The target is UPF0235 protein A2Y07_10815 from Planctomycetota.

Target sequence: MGDAVEQAGSDVIINLKIVPGSSKTAISGLLDGRLKIKIAAPPEKGKANECLIDFLAGRLGVKKNDLSVISGQTSPVKQVRACCVTVEKVRQKLGL

Starting antibody Fv, numbered sequentially along each chain: VH: QVQLQESGAEVMKPGASVKISCKATGYTFTDYQIEWMKQRPGGGLEYIGEIDPKTGKTYYNEKFKGKATFTADTSSNTAYMQLSSLTSEDSAVYYCARSKYVPDYWGQGTTLTVSS VL: DIELTQSPATLSVTPGDSVSLSCRASQSLLVVLHWYQQKSHEPPRLLIKYANELESGIPSRFSGSGSGTDFTLSINSVETEDFGMYFCGQDAGDPITFGGGTKLEIK

Folding the sequences together gives this model.
């Protein structure tokens, strides 16, 4: 199991590799120790990040406001911070 | 209650085209993708592709590019799949399914028979 | 394409038996594997999503386990309404693919 998920104080950090413009938003494996996610969103301003947050909130069972993109706002290599969820729950829900 | 009602069985000759409809009721049509699957005799399922009714954006499995074309009509809550240049290999049951990350409700299927 | 191999091809059981059905993937899916039931002359029905999450309205005798490449669908105390085909499907890779199915039939 790679270290795509790590504890940061009371929060959880998810290390991601994004493939934008794909047909369907889905977890797509691991790449370079990062969770790979296909994102089905237009390339327009912030749409990929909105789609990513919506998908992860649903998968993790948290509110969208519990998640934020803290690194890689315009990069396919991103970090998302999650509160109100444990590292163990995140690993379980994402298959890590 | 969610329902996807597909159009009736079709018997077609080689070389023709057919358009299968999938009418959605019981949910907000534009909130879900519509996926299309093919099931041949013997039970194997193949994914053809999908359409997002909100945007009209499509994705086609490479195997079906040039064979299948998807459209959606949000005024009638109906998705369509057109199959062109039919051959006997196109004889199958075709399903539509709604999907938000996972296909959770499927239509009853449309049987297509292509014979000369 | 990601290949899903289901085994056994056919499983003959008596109502009340408990059974396990296998799905193996040609590469890791993490947990992105779903199970479907298809009864005779019916469309597929989603049973389990993301390897182990039971879909709403599905009886609790169904459960799923596994991650990565090896996945199992378990049915505790098979009921007569459970006979039919079972498919696994994945959407971690493109295109979406399905296993060849396991037929659950009465002994």
């Amino acid at each position: 199991m790679g270290d795509a998920v790590e504890q940061a104080g009371s929060d959880v950090i998810i290390n991601l590799k994004i493939v934008p413009g794909s047909s369907k938003t889905a977890i797509s494996g691991l790449l370079d120790g990062r969770l790979k996610i296909k994102i089905a969103a237009p390339p327009e301003k912030g749409k990929a990040n909105e789609c990513l947050i919506d998908f992860l909130a649903g998968r993790l069972g948290v509110k969208k406001n519990d998640l934020s993109v803290i690194s890689g706002q315009t990069s396919p290599v991103k970090q998302v911070r999650a509160c109100c969820v444990t590292v163990e729950k995140v690993r379980q829900k994402l298959g890590l | 209650q969610v329902q996807l009602q597909e159009s009736g069985a079709e018997v077609m000759k080689p070389g023709a085209s057919v358009k299968i409809s999938c009418k959605a009721t019981g949910y907000t049509f534009t909130d879900y993708q519509i996926e299309w699957m093919k099931q041949r005799p013997g039970g194997g399922l193949e994914y053809i592709g999908e359409i997002d009714p909100k945007t009209g954006k499509t994705y086609y499995n490479e195997k079906f590019k040039g064979k299948a074309t998807f459209t959606a009509d949000t005024s009638s809550n109906t998705a369509y799949m057109q199959l062109s240049s039919l051959t006997s290999e196109d004889s199958a049951v075709y399903y539509c399914a709604r999907s938000k990350y996972v296909p959770d409700y499927w239509g009853q299927g449309t049987t297509l028979t292509v014979s000369s | 394409d990601i290949e899903l191999t289901q085994s056994p091809a056919t499983l003959s059981v008596t109502p009340g038996d408990s059974v396990s059905l296998s799905c193996r993937a040609s590469q890791s899916l993490l947990v992105v594997l779903h199970w479907y039931q298809q009864k005779s002359h019916e469309p597929p029905r989603l049973l389990i999503k993301y390897a182990n999450e039971l879909e709403s309205g599905i009886p609790s005798r169904f459960s799923g386990s596994g991650s990565g490449t090896d996945f199992t669908l378990s049915i505790n105390s098979v009921e007569t309404e459970d006979f039919g085909m079972y498919f696994c499907g994945q959407d971690a890779g493109d295109p979406i693919t399905f296993g060849g199915g396991t037929k659950l039939e009465i002994k």

All structures and binding outcomes here are computed predictions, not measurements.

What light-chain I96Y in CDR-L3 produces is much weaker predicted binding than the starting design, the initial incumbent. Both isoleucine and tyrosine only graze target K24. Light-chain L30 and A92 find new contacts, but heavy-chain S99 and Y101 lose their hydrogen bonds to K24, and light-chain A92 loses its bond to target S28. The larger ring may disturb its neighbours without adding a useful contact itself.

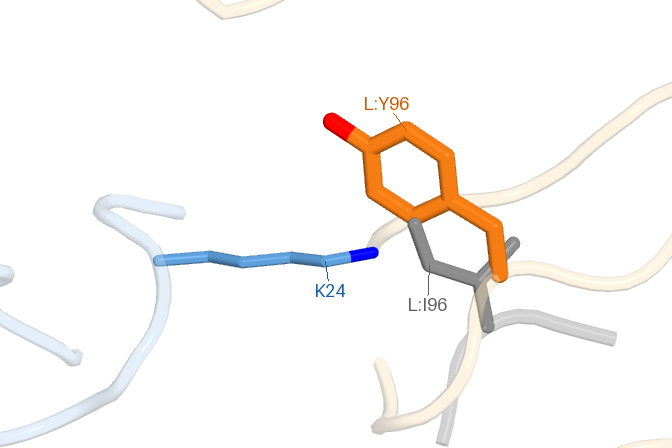
Light-chain I96Y near target K24, with the old side chain in gray, the new one in orange and target residues in blue. In every panel, a dashed line is a polar contact in that particular model; the discussion ignores those that don't recur across predictions.

Variant heavy-chain Y59V, in CDR-H2, has a far lower predicted affinity than the incumbent. Valine still rests against target S23, as tyrosine does, but backbone hydrogen bonds to target K24, S28 and K38 disappear elsewhere. The broad ring may help seat the binder in a way that a short, branched side chain cannot.

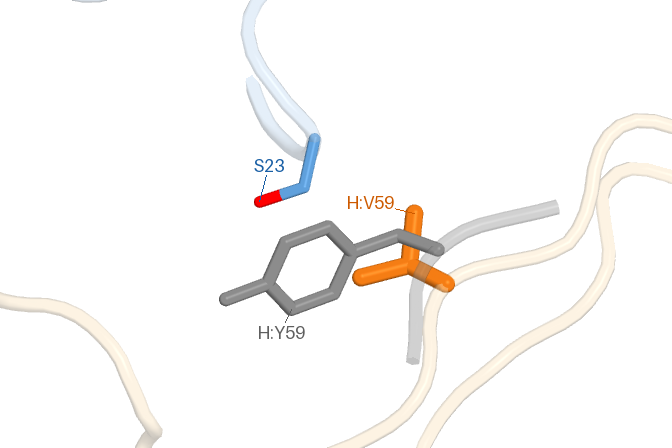
Heavy-chain Y59V beside target S23.

Predicted affinity after heavy-chain Y59H and Y101F is sharply reduced. Histidine retains the contact with target S23. In CDR-H3, phenylalanine still packs against target T25 and F55, but lacks the hydroxyl to bond with D54, and the backbone bond to K24 also goes. Light-chain D94 loses its salt bridge to target K38. Keeping both positions aromatic is not enough, although the cost cannot be assigned to either change.

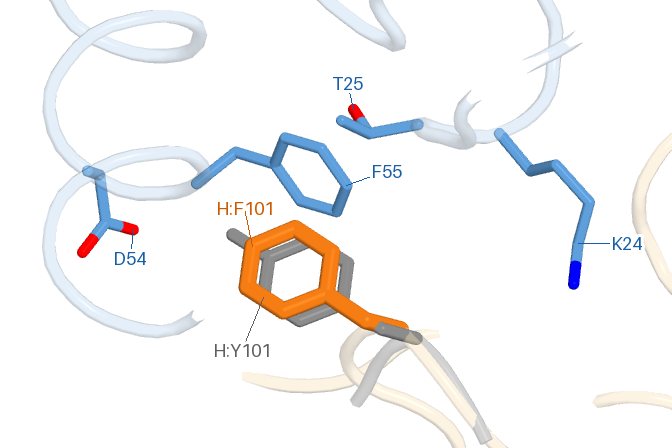
Heavy-chain Y101F with target K24, T25, D54 and F55.

Heavy-chain Y101L together with light-chain G93N produces much weaker modelled binding. Leucine keeps the backbone bond to target K24 and the packing on F55, but gives up T25 and D54. In CDR-L3, where glycine only brushes target K38, asparagine forms a hydrogen bond to S28. Either the missing ring or the loss of glycine's flexibility could outweigh that gain.

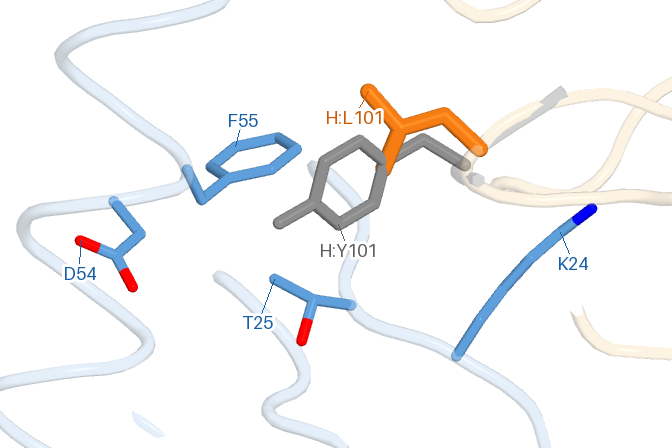
Heavy-chain Y101L with target K24, T25, D54 and F55.

The variant carrying heavy-chain Y59R and light-chain D94T has a lower predicted affinity than the incumbent. Arginine trades packing on target S23 for a position near the like-charged K38, while threonine gives up the aspartate's salt bridge to that lysine. Heavy-chain Q33 and E50 gain hydrogen bonds to S23, but heavy-chain Y101 loses its bonds to target K24 and D54. An uncompensated positive charge around K38 is a plausible cause.

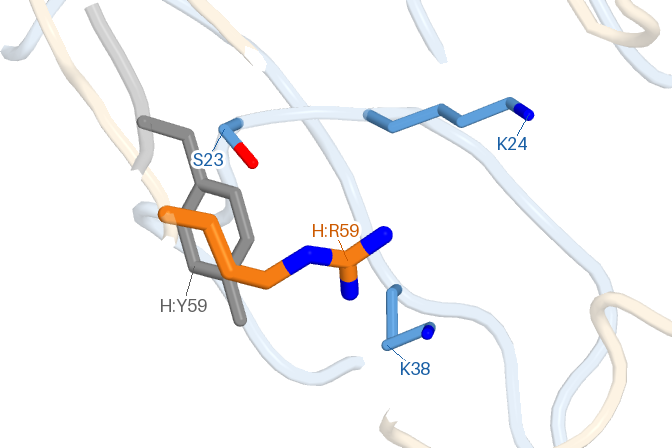
Heavy-chain Y59R with target S23, K24 and K38.

Expected affinity drops steeply after light-chain Y50R and D94G. In the incumbent, Y50 of CDR-L2 lies against target R59, and D94 pairs with target K38. The variant cannot be placed on the target with confidence, so its contacts are unknown. Adding a positive charge near one basic residue and removing a negative charge near another probably suits this surface poorly.

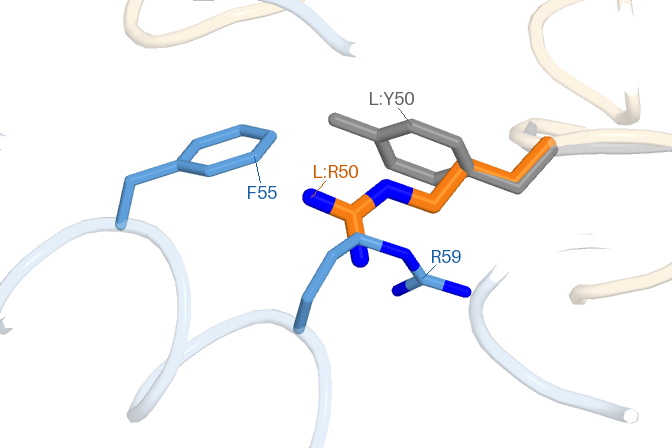
Light-chain Y50R, overlaid on the earlier design's pose, with target F55 and R59.

Heavy-chain Y59L yields much weaker predicted binding. Leucine still touches target S23, and heavy-chain E50 gains a salt bridge to target K24. However, heavy-chain S99 and Y101 lose their hydrogen bonds to K24, and light-chain D91 loses its backbone bond to target K38. As with valine, hydrophobic contact alone does not seem to replace the tyrosine.

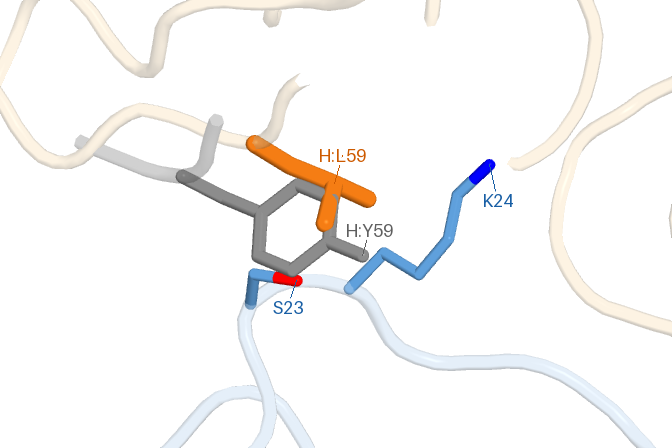
Heavy-chain Y59L with target S23 and K24.

For heavy-chain Y101A with light-chain L30Q, computed affinity is far below the incumbent's. Alanine removes the ring that meets target T25, D54 and F55. Glutamine puts a polar group in CDR-L1, where leucine packs against target G29 and G95. No reliable pose emerges, perhaps because packing is compromised at separate sites at once.

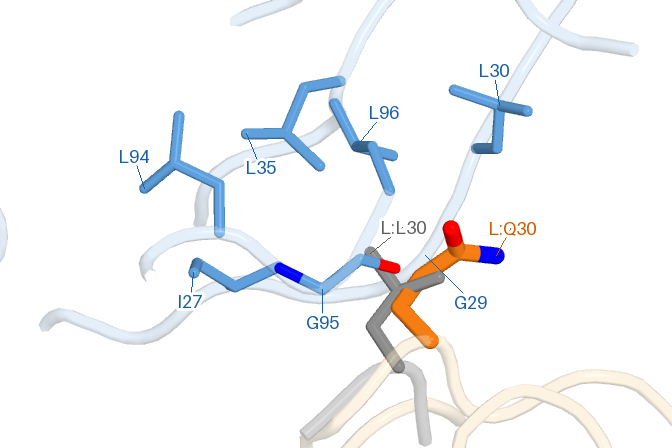
Light-chain L30Q with target I27, G29, L30, L35, L94, G95 and L96.

Predicted affinity after light-chain V32E and D91N is improved, and this variant becomes the incumbent. Glutamate in CDR-L1 preserves valine's packing on target I27 and adds a salt bridge to the helical R59, which light-chain E53 relinquishes. Asparagine in CDR-L3 keeps the backbone bond to target K38 but loses the packing and salt bridge with K24, which heavy-chain E50 now supplies. Heavy-chain Y101 loses its bonds to target K24 and D54, so these appear dispensable here. The acidic groups may now be better placed against the target's basic residues, but neither change is tested alone.

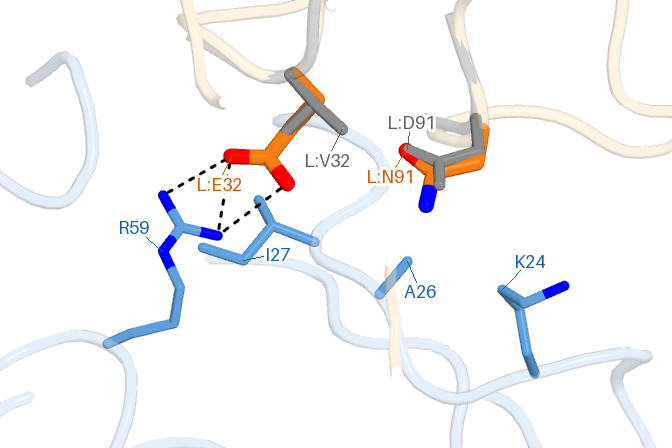
Light-chain D91N and V32E with target K24, A26, I27 and R59.

Against this new incumbent, heavy-chain Y101I produces much weaker predicted binding. Isoleucine reaches target F55 but not T25, whereas tyrosine covers both. Heavy-chain E50 also stops packing on target K24, and light-chain D94 loses a hydrogen bond to target S23. A flat ring seems better suited to spanning the gap between the target's loop and its helix.

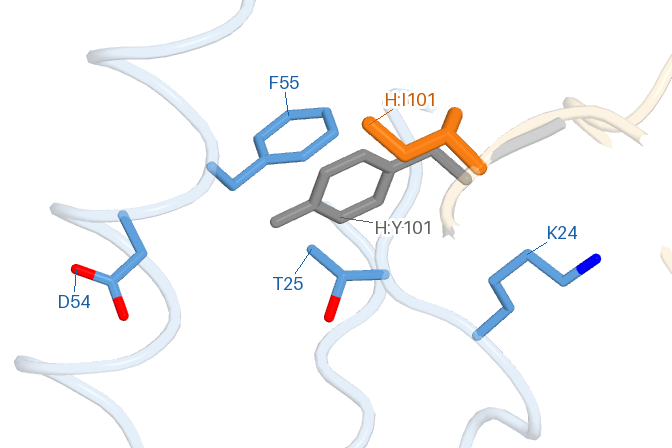
Heavy-chain Y101I with target K24, T25, D54 and F55.

Variant heavy-chain Q33Y, in CDR-H1, has a higher predicted affinity and takes over as the incumbent, retaining light-chain E32 and N91. Glutamine makes no consistent contact, whereas tyrosine packs against target K24. Heavy-chain E50 gains a hydrogen bond to the K24 backbone, and heavy-chain K57 bonds to the backbone of target G21 and packs on S22. An aromatic face suits the long aliphatic stem of a lysine and may steady this whole target loop against CDR-H2.

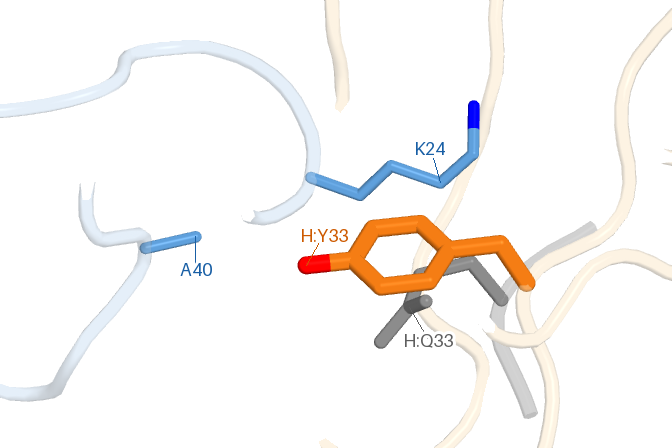
Heavy-chain Q33Y with target K24 and A40.

Modelled affinity after heavy-chain Y101V is reduced. Like isoleucine, valine retains target F55 and loses T25. Heavy-chain E50 and K57 also lose their packing on target K24 and S22, respectively. This again suggests that an aliphatic side chain covers the site less well than tyrosine.

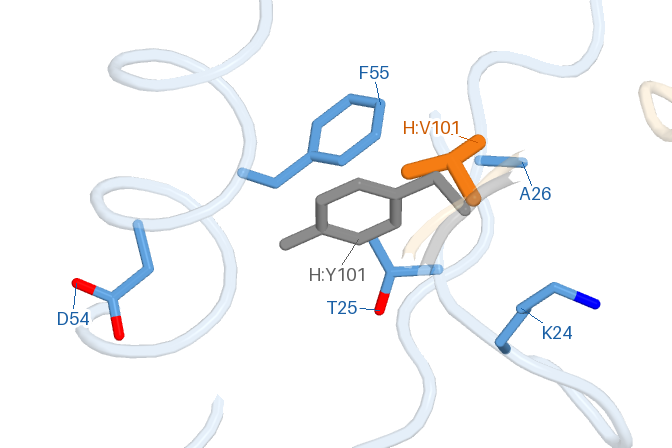
Heavy-chain Y101V with target K24, T25, A26, D54 and F55.

Heavy-chain S99W in CDR-H3 leads to far weaker predicted binding. Serine and tryptophan both pack on target K24, and light-chain A92 and I96 gain contacts. However, heavy-chain E50 loses its packing on target S23 and its bond to the K24 backbone, and heavy-chain K57 loses its bond to target G21. The bulky indole probably crowds the lysine and shifts its loop away from CDR-H2.

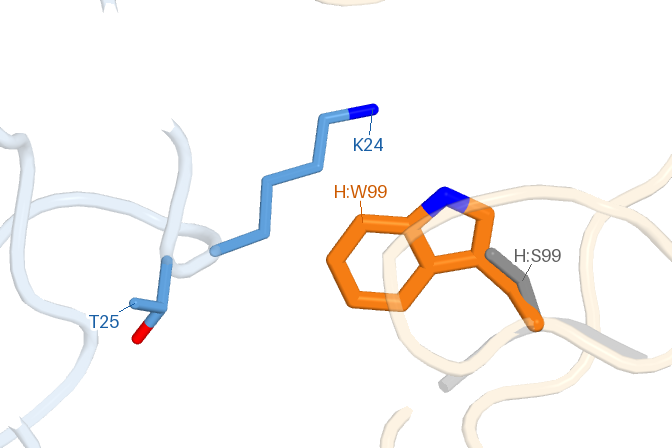
Heavy-chain S99W with target K24 and T25.

Variant light-chain L30Y has a much lower computed affinity than the incumbent. The binder's leucine sits against target G29, L30 and L96, a nonpolar patch formed by a strand and the C-terminus. With tyrosine, the model settles on no dependable pose. The patch may favor leucine's shape over a longer, rigid ring with a polar tip.

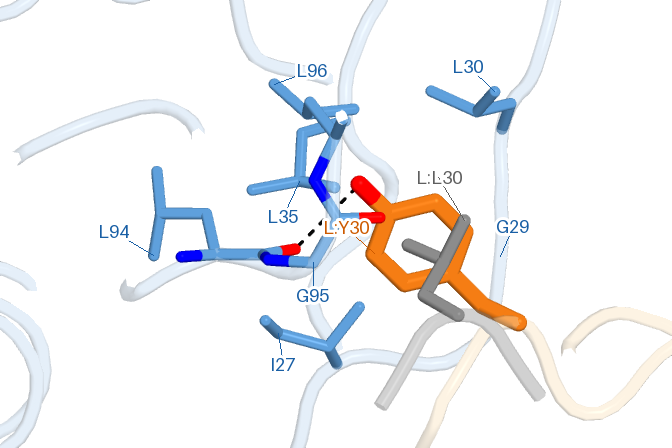
Light-chain L30Y with target I27, G29, L30, L35, L94, G95 and L96.

Predicted affinity declines after heavy-chain E35V and Y59Q. Valine in CDR-H1 abandons the glutamate's salt bridge to target K24. Glutamine packs on and hydrogen-bonds to target S23 but lacks tyrosine's contact with S22. Light-chain D94 picks up a salt bridge to K24 and heavy-chain Y33 engages S23, while heavy-chain E50 loses packing on both and its bond to the K24 backbone. The rearranged contacts appear to hold the loop less well, though either change could be responsible.

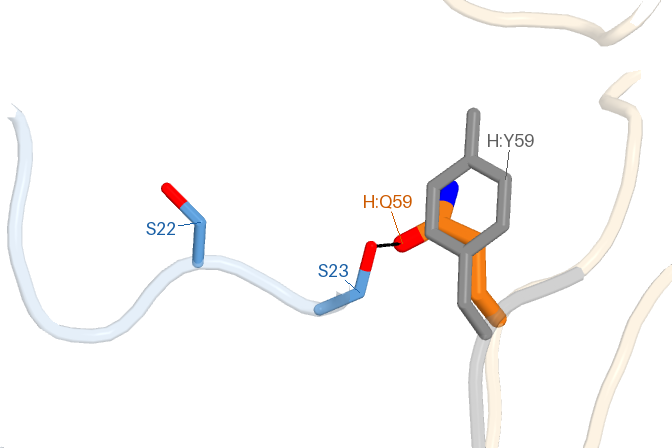
Heavy-chain Y59Q with target S22 and S23.

What light-chain E32R produces is much weaker predicted binding. The change replaces a glutamate that packs on target I27 and pairs with R59 by a residue of the opposite charge. The resulting pose is too uncertain to describe, but repulsion from R59 is a likely explanation.

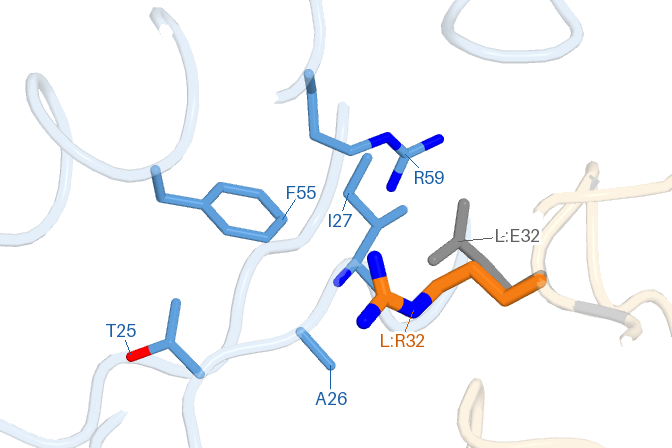
Light-chain E32R, overlaid on the earlier design's pose, with target T25, A26, I27, F55 and R59.

The variant with light-chain V31T and E32D has a far lower expected affinity than the incumbent, and no trustworthy pose. Threonine introduces a hydroxyl where valine packs on target L94 and G95. Aspartate keeps the negative charge but is shorter, and may fail to both cover target I27 and reach R59. The effects of these conservative changes cannot be separated.

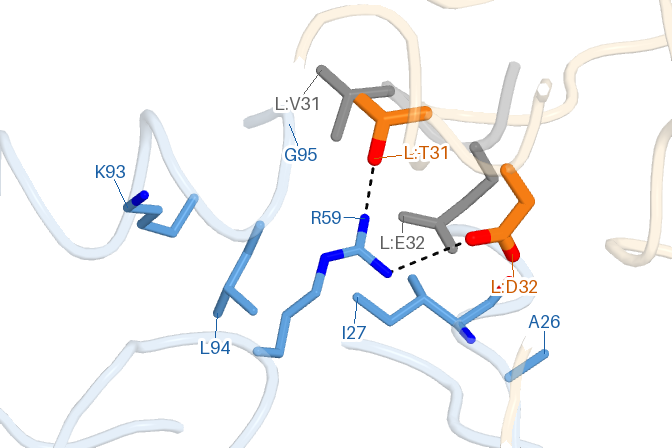
Light-chain V31T and E32D with target A26, I27, R59, K93, L94 and G95.

The best design overall carries heavy-chain Q33Y with light-chain V32E and D91N. It has a confidently modelled interface and is predicted to bind far more tightly than the starting design.

Final sequences: VH: QVQLQESGAEVMKPGASVKISCKATGYTFTDYYIEWMKQRPGGGLEYIGEIDPKTGKTYYNEKFKGKATFTADTSSNTAYMQLSSLTSEDSAVYYCARSKYVPDYWGQGTTLTVSS VL: DIELTQSPATLSVTPGDSVSLSCRASQSLLVELHWYQQKSHEPPRLLIKYANELESGIPSRFSGSGSGTDFTLSINSVETEDFGMYFCGQNAGDPITFGGGTKLEIK

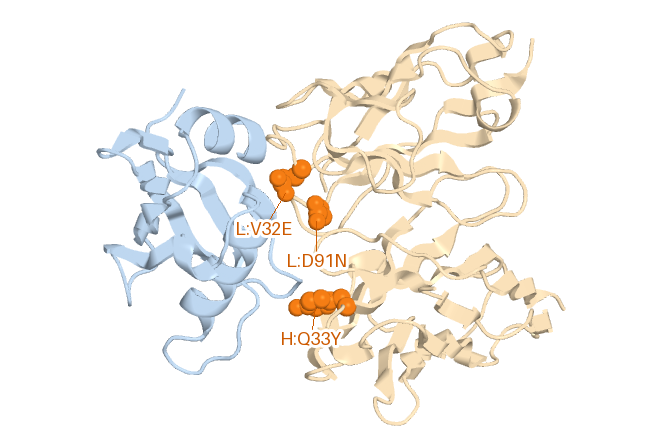
The final complex, with the target in pale blue, the binder in pale orange and side chains that differ from the start as orange spheres.

The predictions favor a binder that surrounds target K24 and holds its loop. Heavy-chain E35 and E50 supply negative charge, Y33 supplies an aromatic face, and a small S99 appears to leave room for the lysine. Heavy-chain K57 and Y59 extend the contact across target G21 to S23, while Y101 spans target T25 and F55. Tyrosine is preferred at heavy-chain 59 and 101 over the aliphatic residues tested there individually.

On the light chain, the models favor nonpolar L30 and V31 against the target's strand and C-terminal patch. They also favor glutamate at 32, which meets both target I27 and R59, in combination with neutral N91. Light-chain Y50 lies against R59, while E53 and D94 pair with target K93 and K38. The predictions argue against positive charge near target R59 or K38, bulky rings at heavy-chain 99 or light-chain 30 and 96, and, more tentatively, polar replacements at light-chain 30 and 31 or a shorter acid at 32.